# Side-chain changes in a nanobody against a HicB family protein

The target is a HicB family protein from Paenibacillus: MAVKHRIKCDGSEVMVREEEGSYILSIQASSNPLGFGSLLEAFPNQDEAVRAAEKFCMMLAVAKERGYYLENGYFVKPEKERIPVNVCLQQDELTEESWIIRLERV

The starting nanobody (VHH), numbered sequentially rather than by an antibody scheme: QVQLVESGGGLVQAGGSLRLSCAASGFTDSYALMAWFRRAPGKEREFVAAIFLMGGRTFYTDSVKGRFTISRDHAKNTVSLQMNSLRPEDTAVYYCATLNYDQPRYYWGQGTRVTVSA

All structures and binding outcomes here come from computational prediction, and none has been measured.

1. Q103→T + R105→E, both in the nanobody's CDR3, is predicted to diminish binding. In the starting design both residues lie against the target's loop residue F36, and Q103 hydrogen-bonds to the backbone of F36 and G37. The variant cannot be placed reliably on the target. Shortening one side chain and reversing the charge of the other may loosen the hold on this loop, though their effects cannot be separated. The starting design remains the current lead.

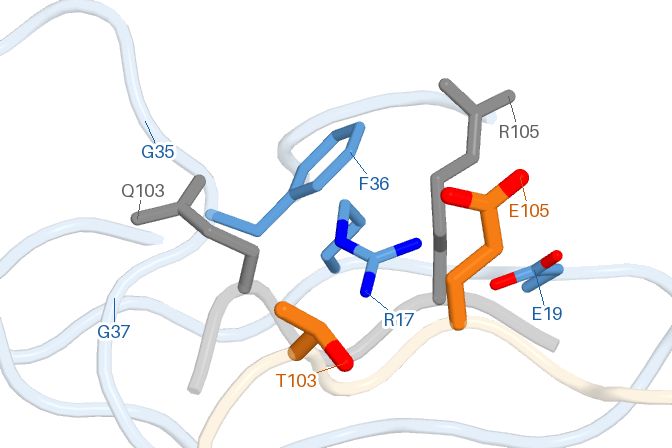
Q103→T + R105→E, with old side chains in gray, new ones in orange, and target residues R17, E19, F36 and G37 in blue. Here and below, any dashes link polar atoms that lie close in one sampled model; the text counts only contacts that most of the models share.

2. M54→T + P104→D leaves predicted binding about level. In CDR2, T54 keeps methionine's contacts with the target's Y74 and N86, adds a hydrogen bond to Y74 and reaches P84. In CDR3, proline rests against the target's I24, F36, S38 and L39, whereas aspartate only grazes M1 and R17. The nanobody's Y101 also loses packing against the target's L39 and G73, which its Y31 takes up. Gains and losses may be cancelling, and neither change is kept.

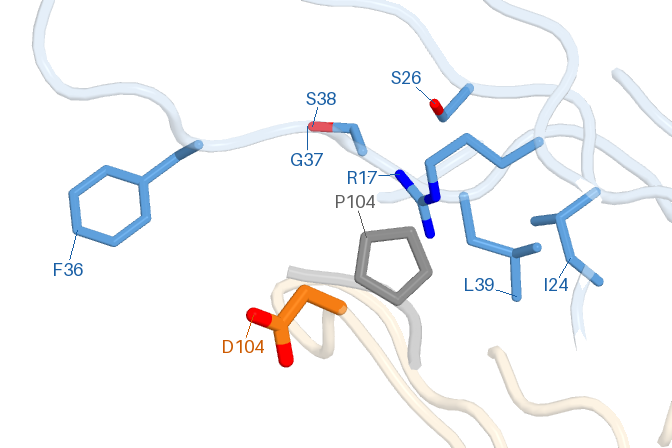
P104→D beside target residues R17, I24, F36, S38 and L39.

3. F52→N + F59→L, both in CDR2, comes out ahead in the prediction. F52 simply leans on the target's E41, while N52 hydrogen-bonds to both E41 and N86. L59 keeps only A42 of the target's A42, F43 and P44 patch. Elsewhere, the nanobody's F47 reaches P44 and its D102 bonds to the target's S38, although its R57 loses bonds to E41 and A42. A small amide plausibly suits the polar E41 and N86 better than a phenyl ring, but this step does not isolate it. Both changes enter the current lead.

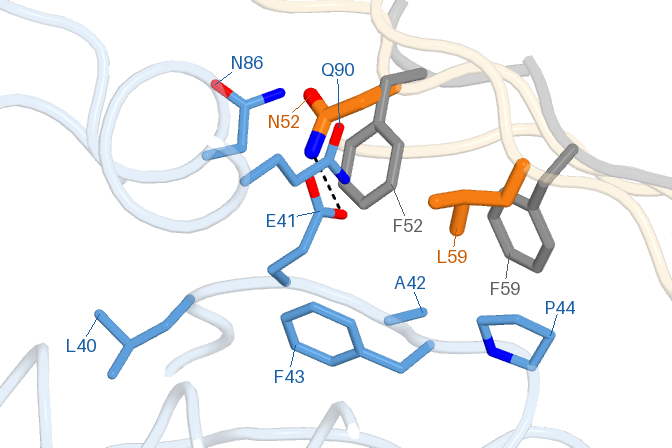
F52→N + F59→L with target residues E41, A42, F43, P44 and N86.

4. Y31→I, in CDR1, gives a better predicted binder. Neither side chain has a steady contact with the target. The nanobody's L59 shifts from the target's A42 toward P44, and its M54 loses a backbone hydrogen bond to the target's N86. These contacts do not explain the gain. I31 is carried forward.

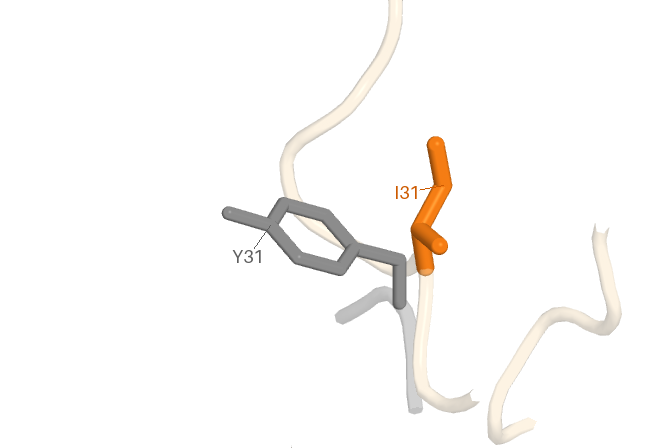
Y31→I, with no target residue near enough to be drawn.

5. N52→Q is predicted to diminish binding sharply. Glutamine still hydrogen-bonds to the target's E41 and N86, so the local chemistry is preserved. The losses appear in CDR3, which gives up hydrogen bonds to the target's G37 and S38 and contact with I24. Perhaps making room for the extra methylene shifts how the whole nanobody sits. N52 stays.

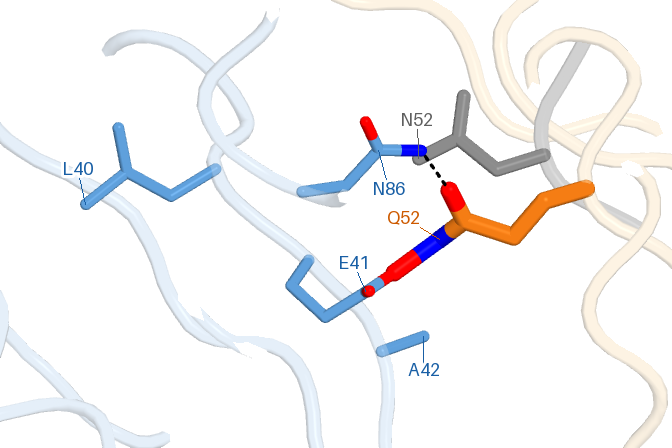
N52→Q with target residues L40, E41, A42 and N86.

6. With Y101→V, in CDR3, the design comes out behind in the prediction. Tyrosine lies along the target's S38, L39, N72 and G73 and hydrogen-bonds to the backbone of the last two. Valine keeps the S38 contact and the main-chain hydrogen bond with L39, but no longer touches the N72 and G73 loop. Its shorter reach is the likely cost, and the current lead keeps tyrosine.

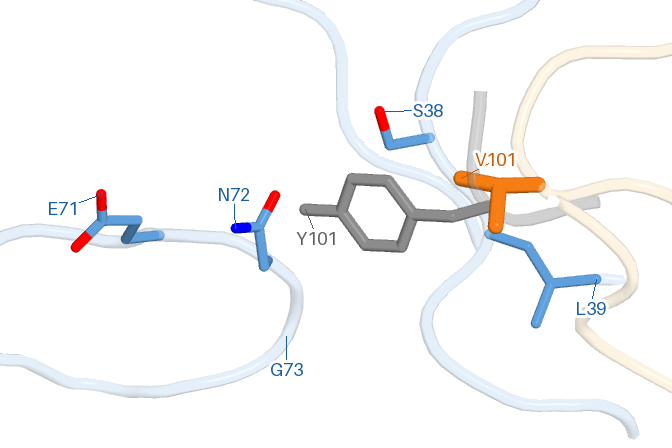
Y101→V alongside target residues S38, L39, N72 and G73.

7. N100→I + P104→E makes a much poorer predicted binder. In the current lead's CDR3, N100 only brushes the target's L39, but P104 sits among I24, F36, S38 and L39, with its backbone bonded to the target's R17. The variant has no dependable placement. A long, charged side chain may fit badly in that largely nonpolar patch, though I100 could contribute as well. Both changes are dropped.

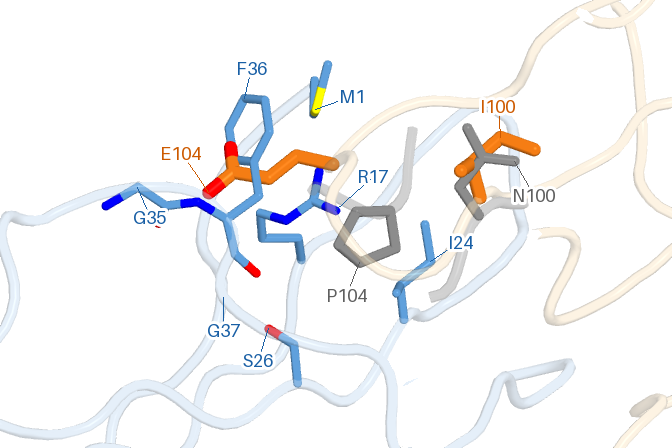
N100→I + P104→E, overlaid on the earlier design's pose, with target residues R17, I24, F36 and G37.

8. L59→F + P104→A is predicted to boost binding. Position 59 returns to phenylalanine and covers the target's A42 as well as F43 and P44. Alanine gives up proline's contacts with the target's I24, F36 and S38, but keeps L39 and the backbone bond to R17. It also takes over from the nanobody's Q103 in making a main-chain hydrogen bond with the target's G37, and unlike proline it has a backbone NH to donate. The broader ring, the new bond or both could account for the gain. The current lead now differs from the start by I31, N52 and A104.

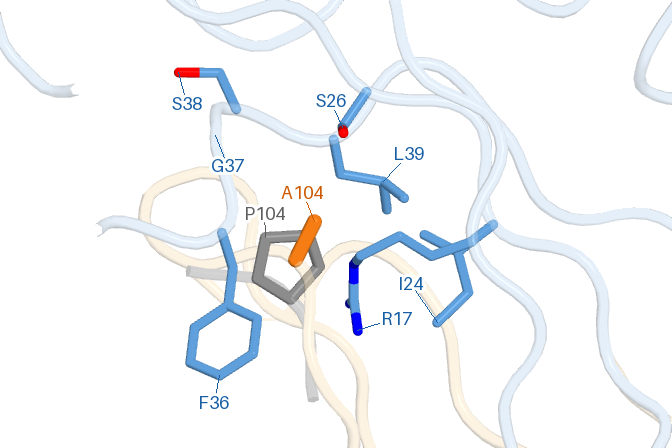
P104→A among target residues R17, I24, F36, G37 and L39.

9. N52→Y + Q103→T comes out far behind in the prediction. Y52 lies against the target's E41 and N86 and bonds to the backbone of A42, but asparagine's hydrogen bonds to E41 and N86 are gone. The nanobody's framework residue F47 also leaves the target's G21 and S22. Position 103 only skims the target's F36 and G37 with either side chain, which makes the bulk at 52 the likelier cause without proving it. Neither change is kept.

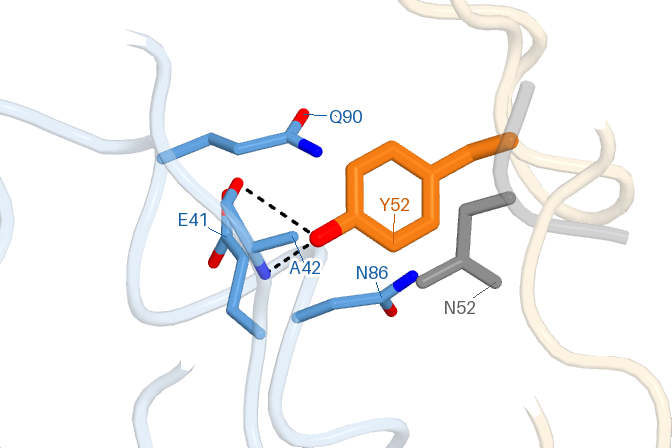
N52→Y with target residues E41, A42, N86 and Q90.

10. The single CDR2 change R57→Q is predicted to diminish binding greatly. In the current lead, arginine forms a salt bridge with the target's E41 and hydrogen-bonds to Q90 and the backbone of A42. Glutamine still touches Q90 and finds a hydrogen bond to the target's N86, but makes none of arginine's bonds. The site appears to reward a long, positively charged side chain, so R57 stays.

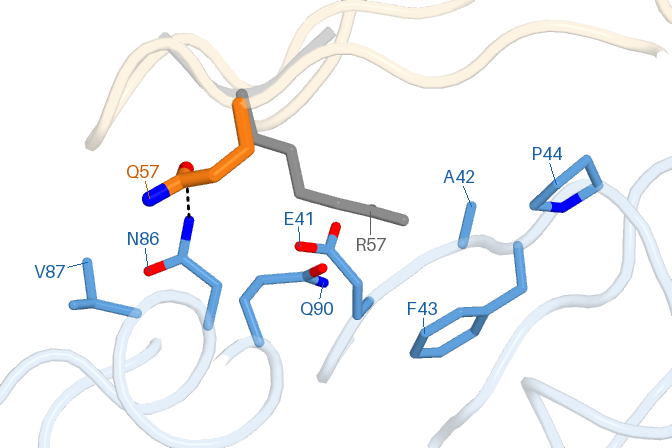
R57→Q facing target residues E41, A42, N86 and Q90.

11. A32→R + Q103→P yields a far poorer predicted binder. Both original residues are marginal contacts, A32 in CDR1 near the target's L39 and Q103 near its F36 and G37. The variant's position on the target is uncertain, so the contacts offer little explanation. Arginine might crowd the interface, or proline might restrict the CDR3 backbone next to A104. The current lead is unchanged.

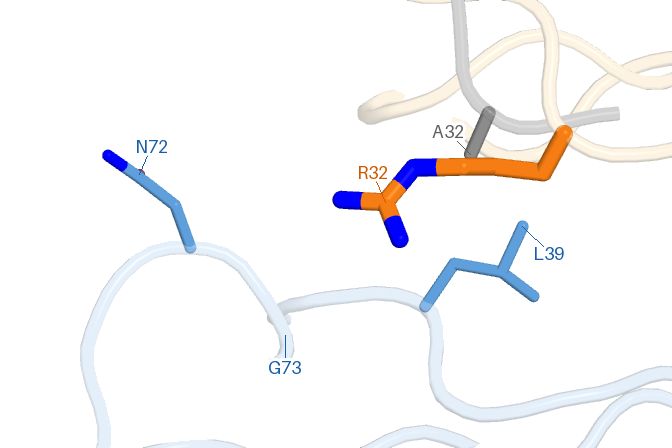
A32→R near target residues L39, N72 and G73.

12. Y101→L falls far behind in the prediction. The current lead's tyrosine pairs its backbone with the target's L39 and rests against N72 and G73, while the leucine variant gives no trustworthy complex. Taken with valine in step 6, this suggests that hydrophobicity alone is not enough, and that tyrosine's reach, flat ring or hydroxyl matters. Y101 is retained.

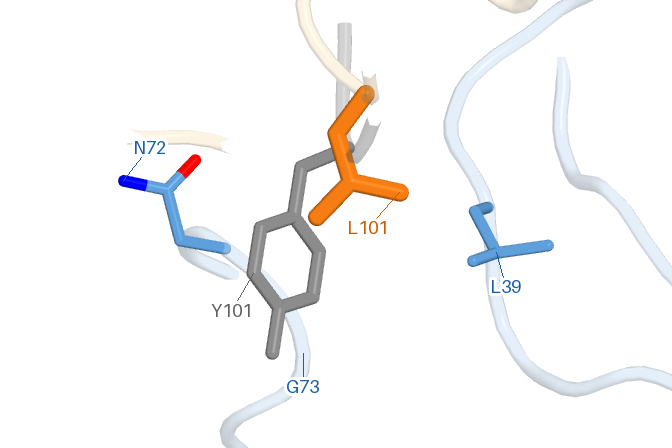
Y101→L, superposed on the earlier design's pose, with target residues L39, N72 and G73.

13. R105→G + Y106→F, in CDR3, is predicted to diminish binding severely. R105 lies against the target's F36. Y106 contacts the target's strand residues E19, S22 and I24, hydrogen-bonding to S22 and, through its backbone, to E19. The new contacts cannot be read with confidence. Phenylalanine lacks the hydroxyl, while glycine removes a side chain and makes the loop more flexible, so either could be responsible. Both are set aside.

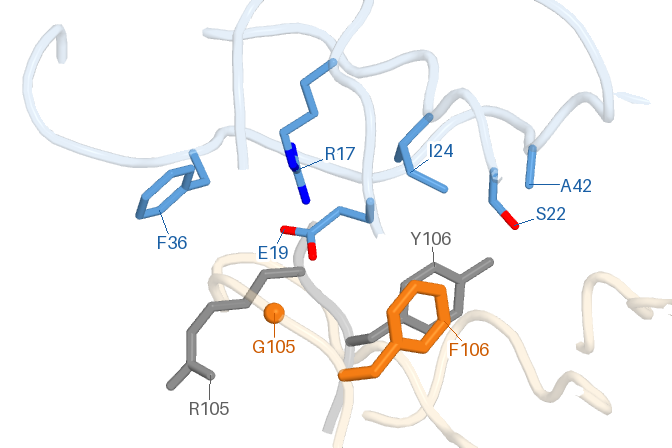
R105→G + Y106→F with target residues E19, S22, I24 and F36.

14. R57→Y + A104→W is a much poorer predicted binder than the current lead, and is not kept. No reliable docking emerges. Tyrosine cannot replace arginine's salt bridge to the target's E41, and tryptophan is probably too large for alanine's place by the target's R17, G37 and L39. Replacing R57 is already costly by itself in step 10, so this step says little about tryptophan alone.

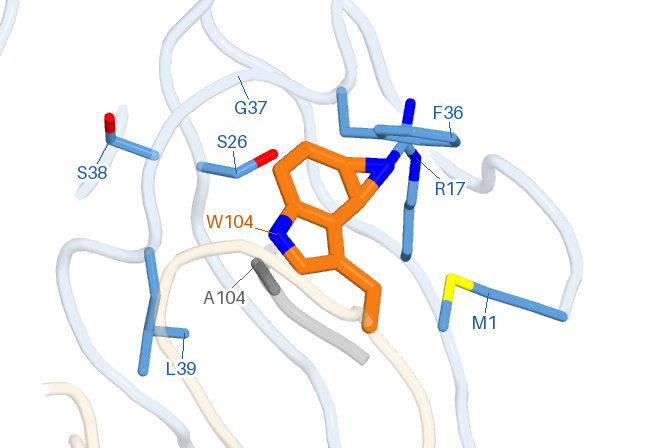
A104→W beside target residues R17, F36, G37 and L39.

15. With L33→Y + A104→V, the design comes out far behind in the prediction. L33, in CDR1, makes only glancing contact with the target's E41 and A42, while A104 holds its backbone against the target's R17 and G37. The variant cannot be positioned with any certainty. Both changes add bulk, and valine's branching next to the main chain could disturb those backbone bonds. Neither is carried forward.

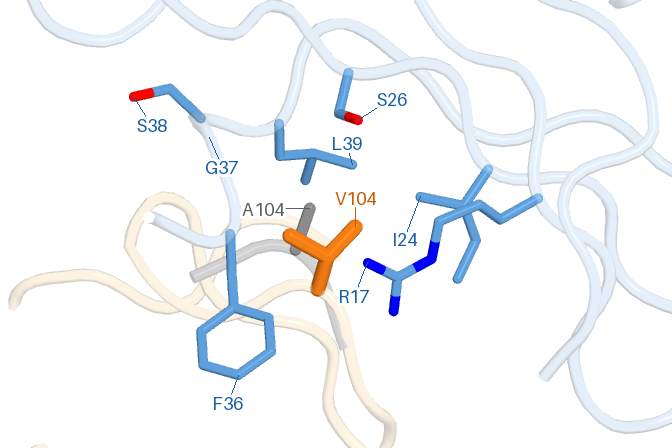
A104→V with target residues R17, I24, G37 and L39.

16. A104→D on its own is predicted to diminish binding sharply. Alanine touches the target's L39 and bonds to R17 and G37, whereas aspartate leaves no credible bound arrangement. A carboxylate may be hard to accommodate in this patch, even with R17 nearby. In step 2, however, aspartate sits largely clear of the patch at no net cost, replacing proline and accompanied by T54. The penalty therefore seems to depend on the rest of the design. A104 stays.

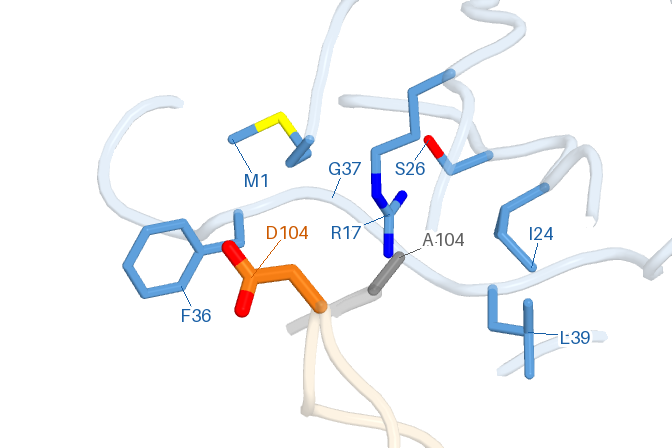
A104→D among target residues R17, I24, F36, G37 and L39.

17. Q103→H + Y106→H gives a far poorer predicted binder. Q103 has little direct contact to lose, whereas Y106 spans the target's E19, S22 and I24. The modelled complex is too uncertain to show what either histidine does. A smaller, more polar ring may cover that strand surface less well, though an effect at 103 cannot be excluded. The current lead stands.

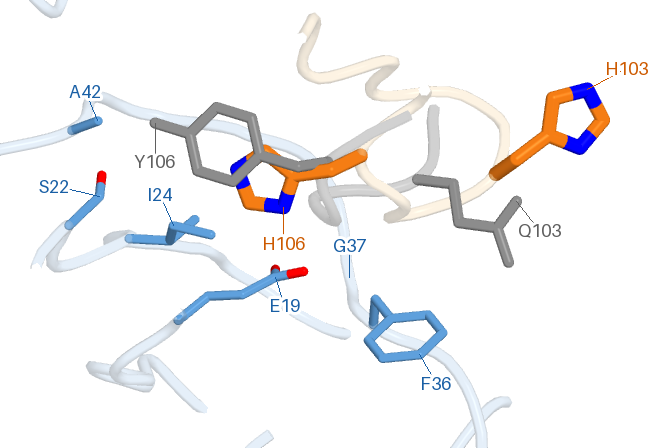
Q103→H + Y106→H, laid over the earlier design's pose, with target residues E19, S22, I24, F36 and G37.

18. A104→D + Y106→R lands far behind in the prediction. The pair alters both the residue bonded to the target's R17 and G37 and the ring covering its E19, S22 and I24, and no convincing placement results. Arginine might in principle pair with the target's E19 or E20, but it does not rescue the aspartate of step 16. Both changes are discarded.

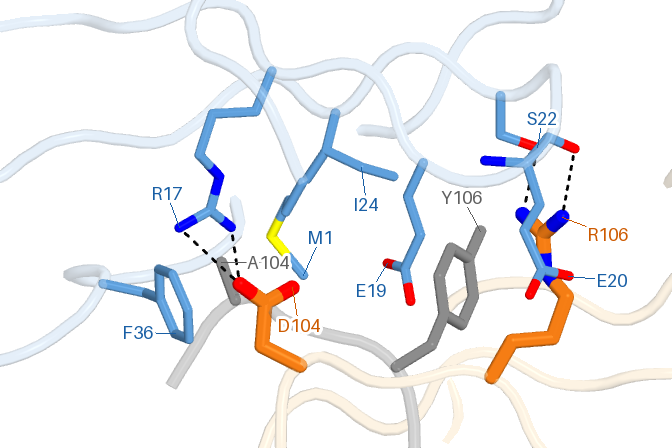
A104→D + Y106→R with target residues R17, E19, E20, S22 and I24.

19. Y101→S + Y106→K is predicted to diminish binding heavily. The changes remove the ring that meets the target's N72 and G73 and the one that covers its E19, S22 and I24, and the variant's binding mode is unresolved. Serine is probably too short for the first role, and flexible lysine a poor substitute in the second. Neither is adopted.

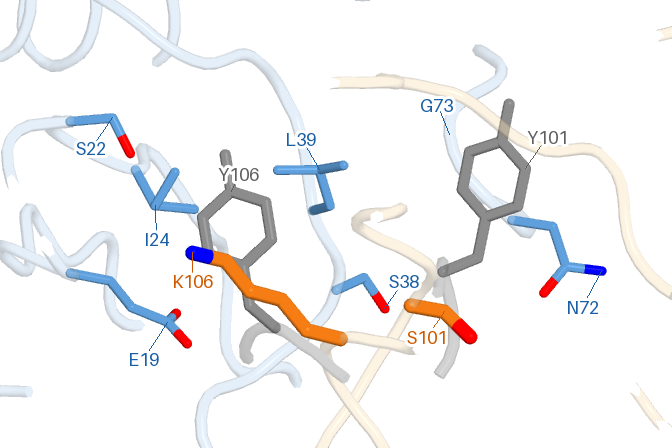
Y101→S + Y106→K with target residues E19, S22, I24, L39, N72 and G73.

The best design of the series is the one from step 8, which carries Y31→I + F52→N + P104→A. It comes out far ahead of the start in the prediction, and its interface is modelled with moderate confidence.

Its sequence: QVQLVESGGGLVQAGGSLRLSCAASGFTDSIALMAWFRRAPGKEREFVAAINLMGGRTFYTDSVKGRFTISRDHAKNTVSLQMNSLRPEDTAVYYCATLNYDQARYYWGQGTRVTVSA

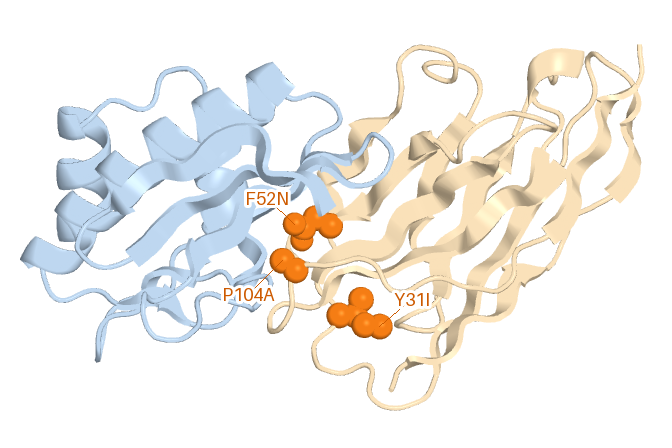
The whole final complex, with the target in pale blue, the nanobody in pale orange, and the side chains from Y31→I + F52→N + P104→A as orange spheres.

Around the target's E41, N86 and Q90, the predictions favor polar CDR2 side chains of well-matched length. Asparagine at nanobody position 52 bridges E41 and N86, and arginine at 57 supplies the salt bridge to E41. Glutamine is a much poorer predicted choice at either position. Nonpolar contacts flank this pair, with the nanobody's F59 over the target's A42, F43 and P44, and its M54 against Y74 and P84. Isoleucine is favored over tyrosine at nanobody position 31, for no reason visible in the contacts.

In CDR3, the predictions favor tyrosine at 101, reaching the target's N72 and G73, and a small residue at 104, where alanine's backbone bonds to the target's R17 and G37. They also favor keeping Y106 over the target's E19, S22 and I24, and R105 against its F36, although those two are only ever changed in combination. The nanobody's L99 meets the target's I24 and L39, and its framework residues F37, R45, F47 and W108 gather around the target's E20, but none of these is varied. The changes to avoid, as far as the predictions go, are enlarging position 52, removing the charge at 57, replacing either of these CDR3 tyrosines, and putting a bulky or acidic side chain in place of A104.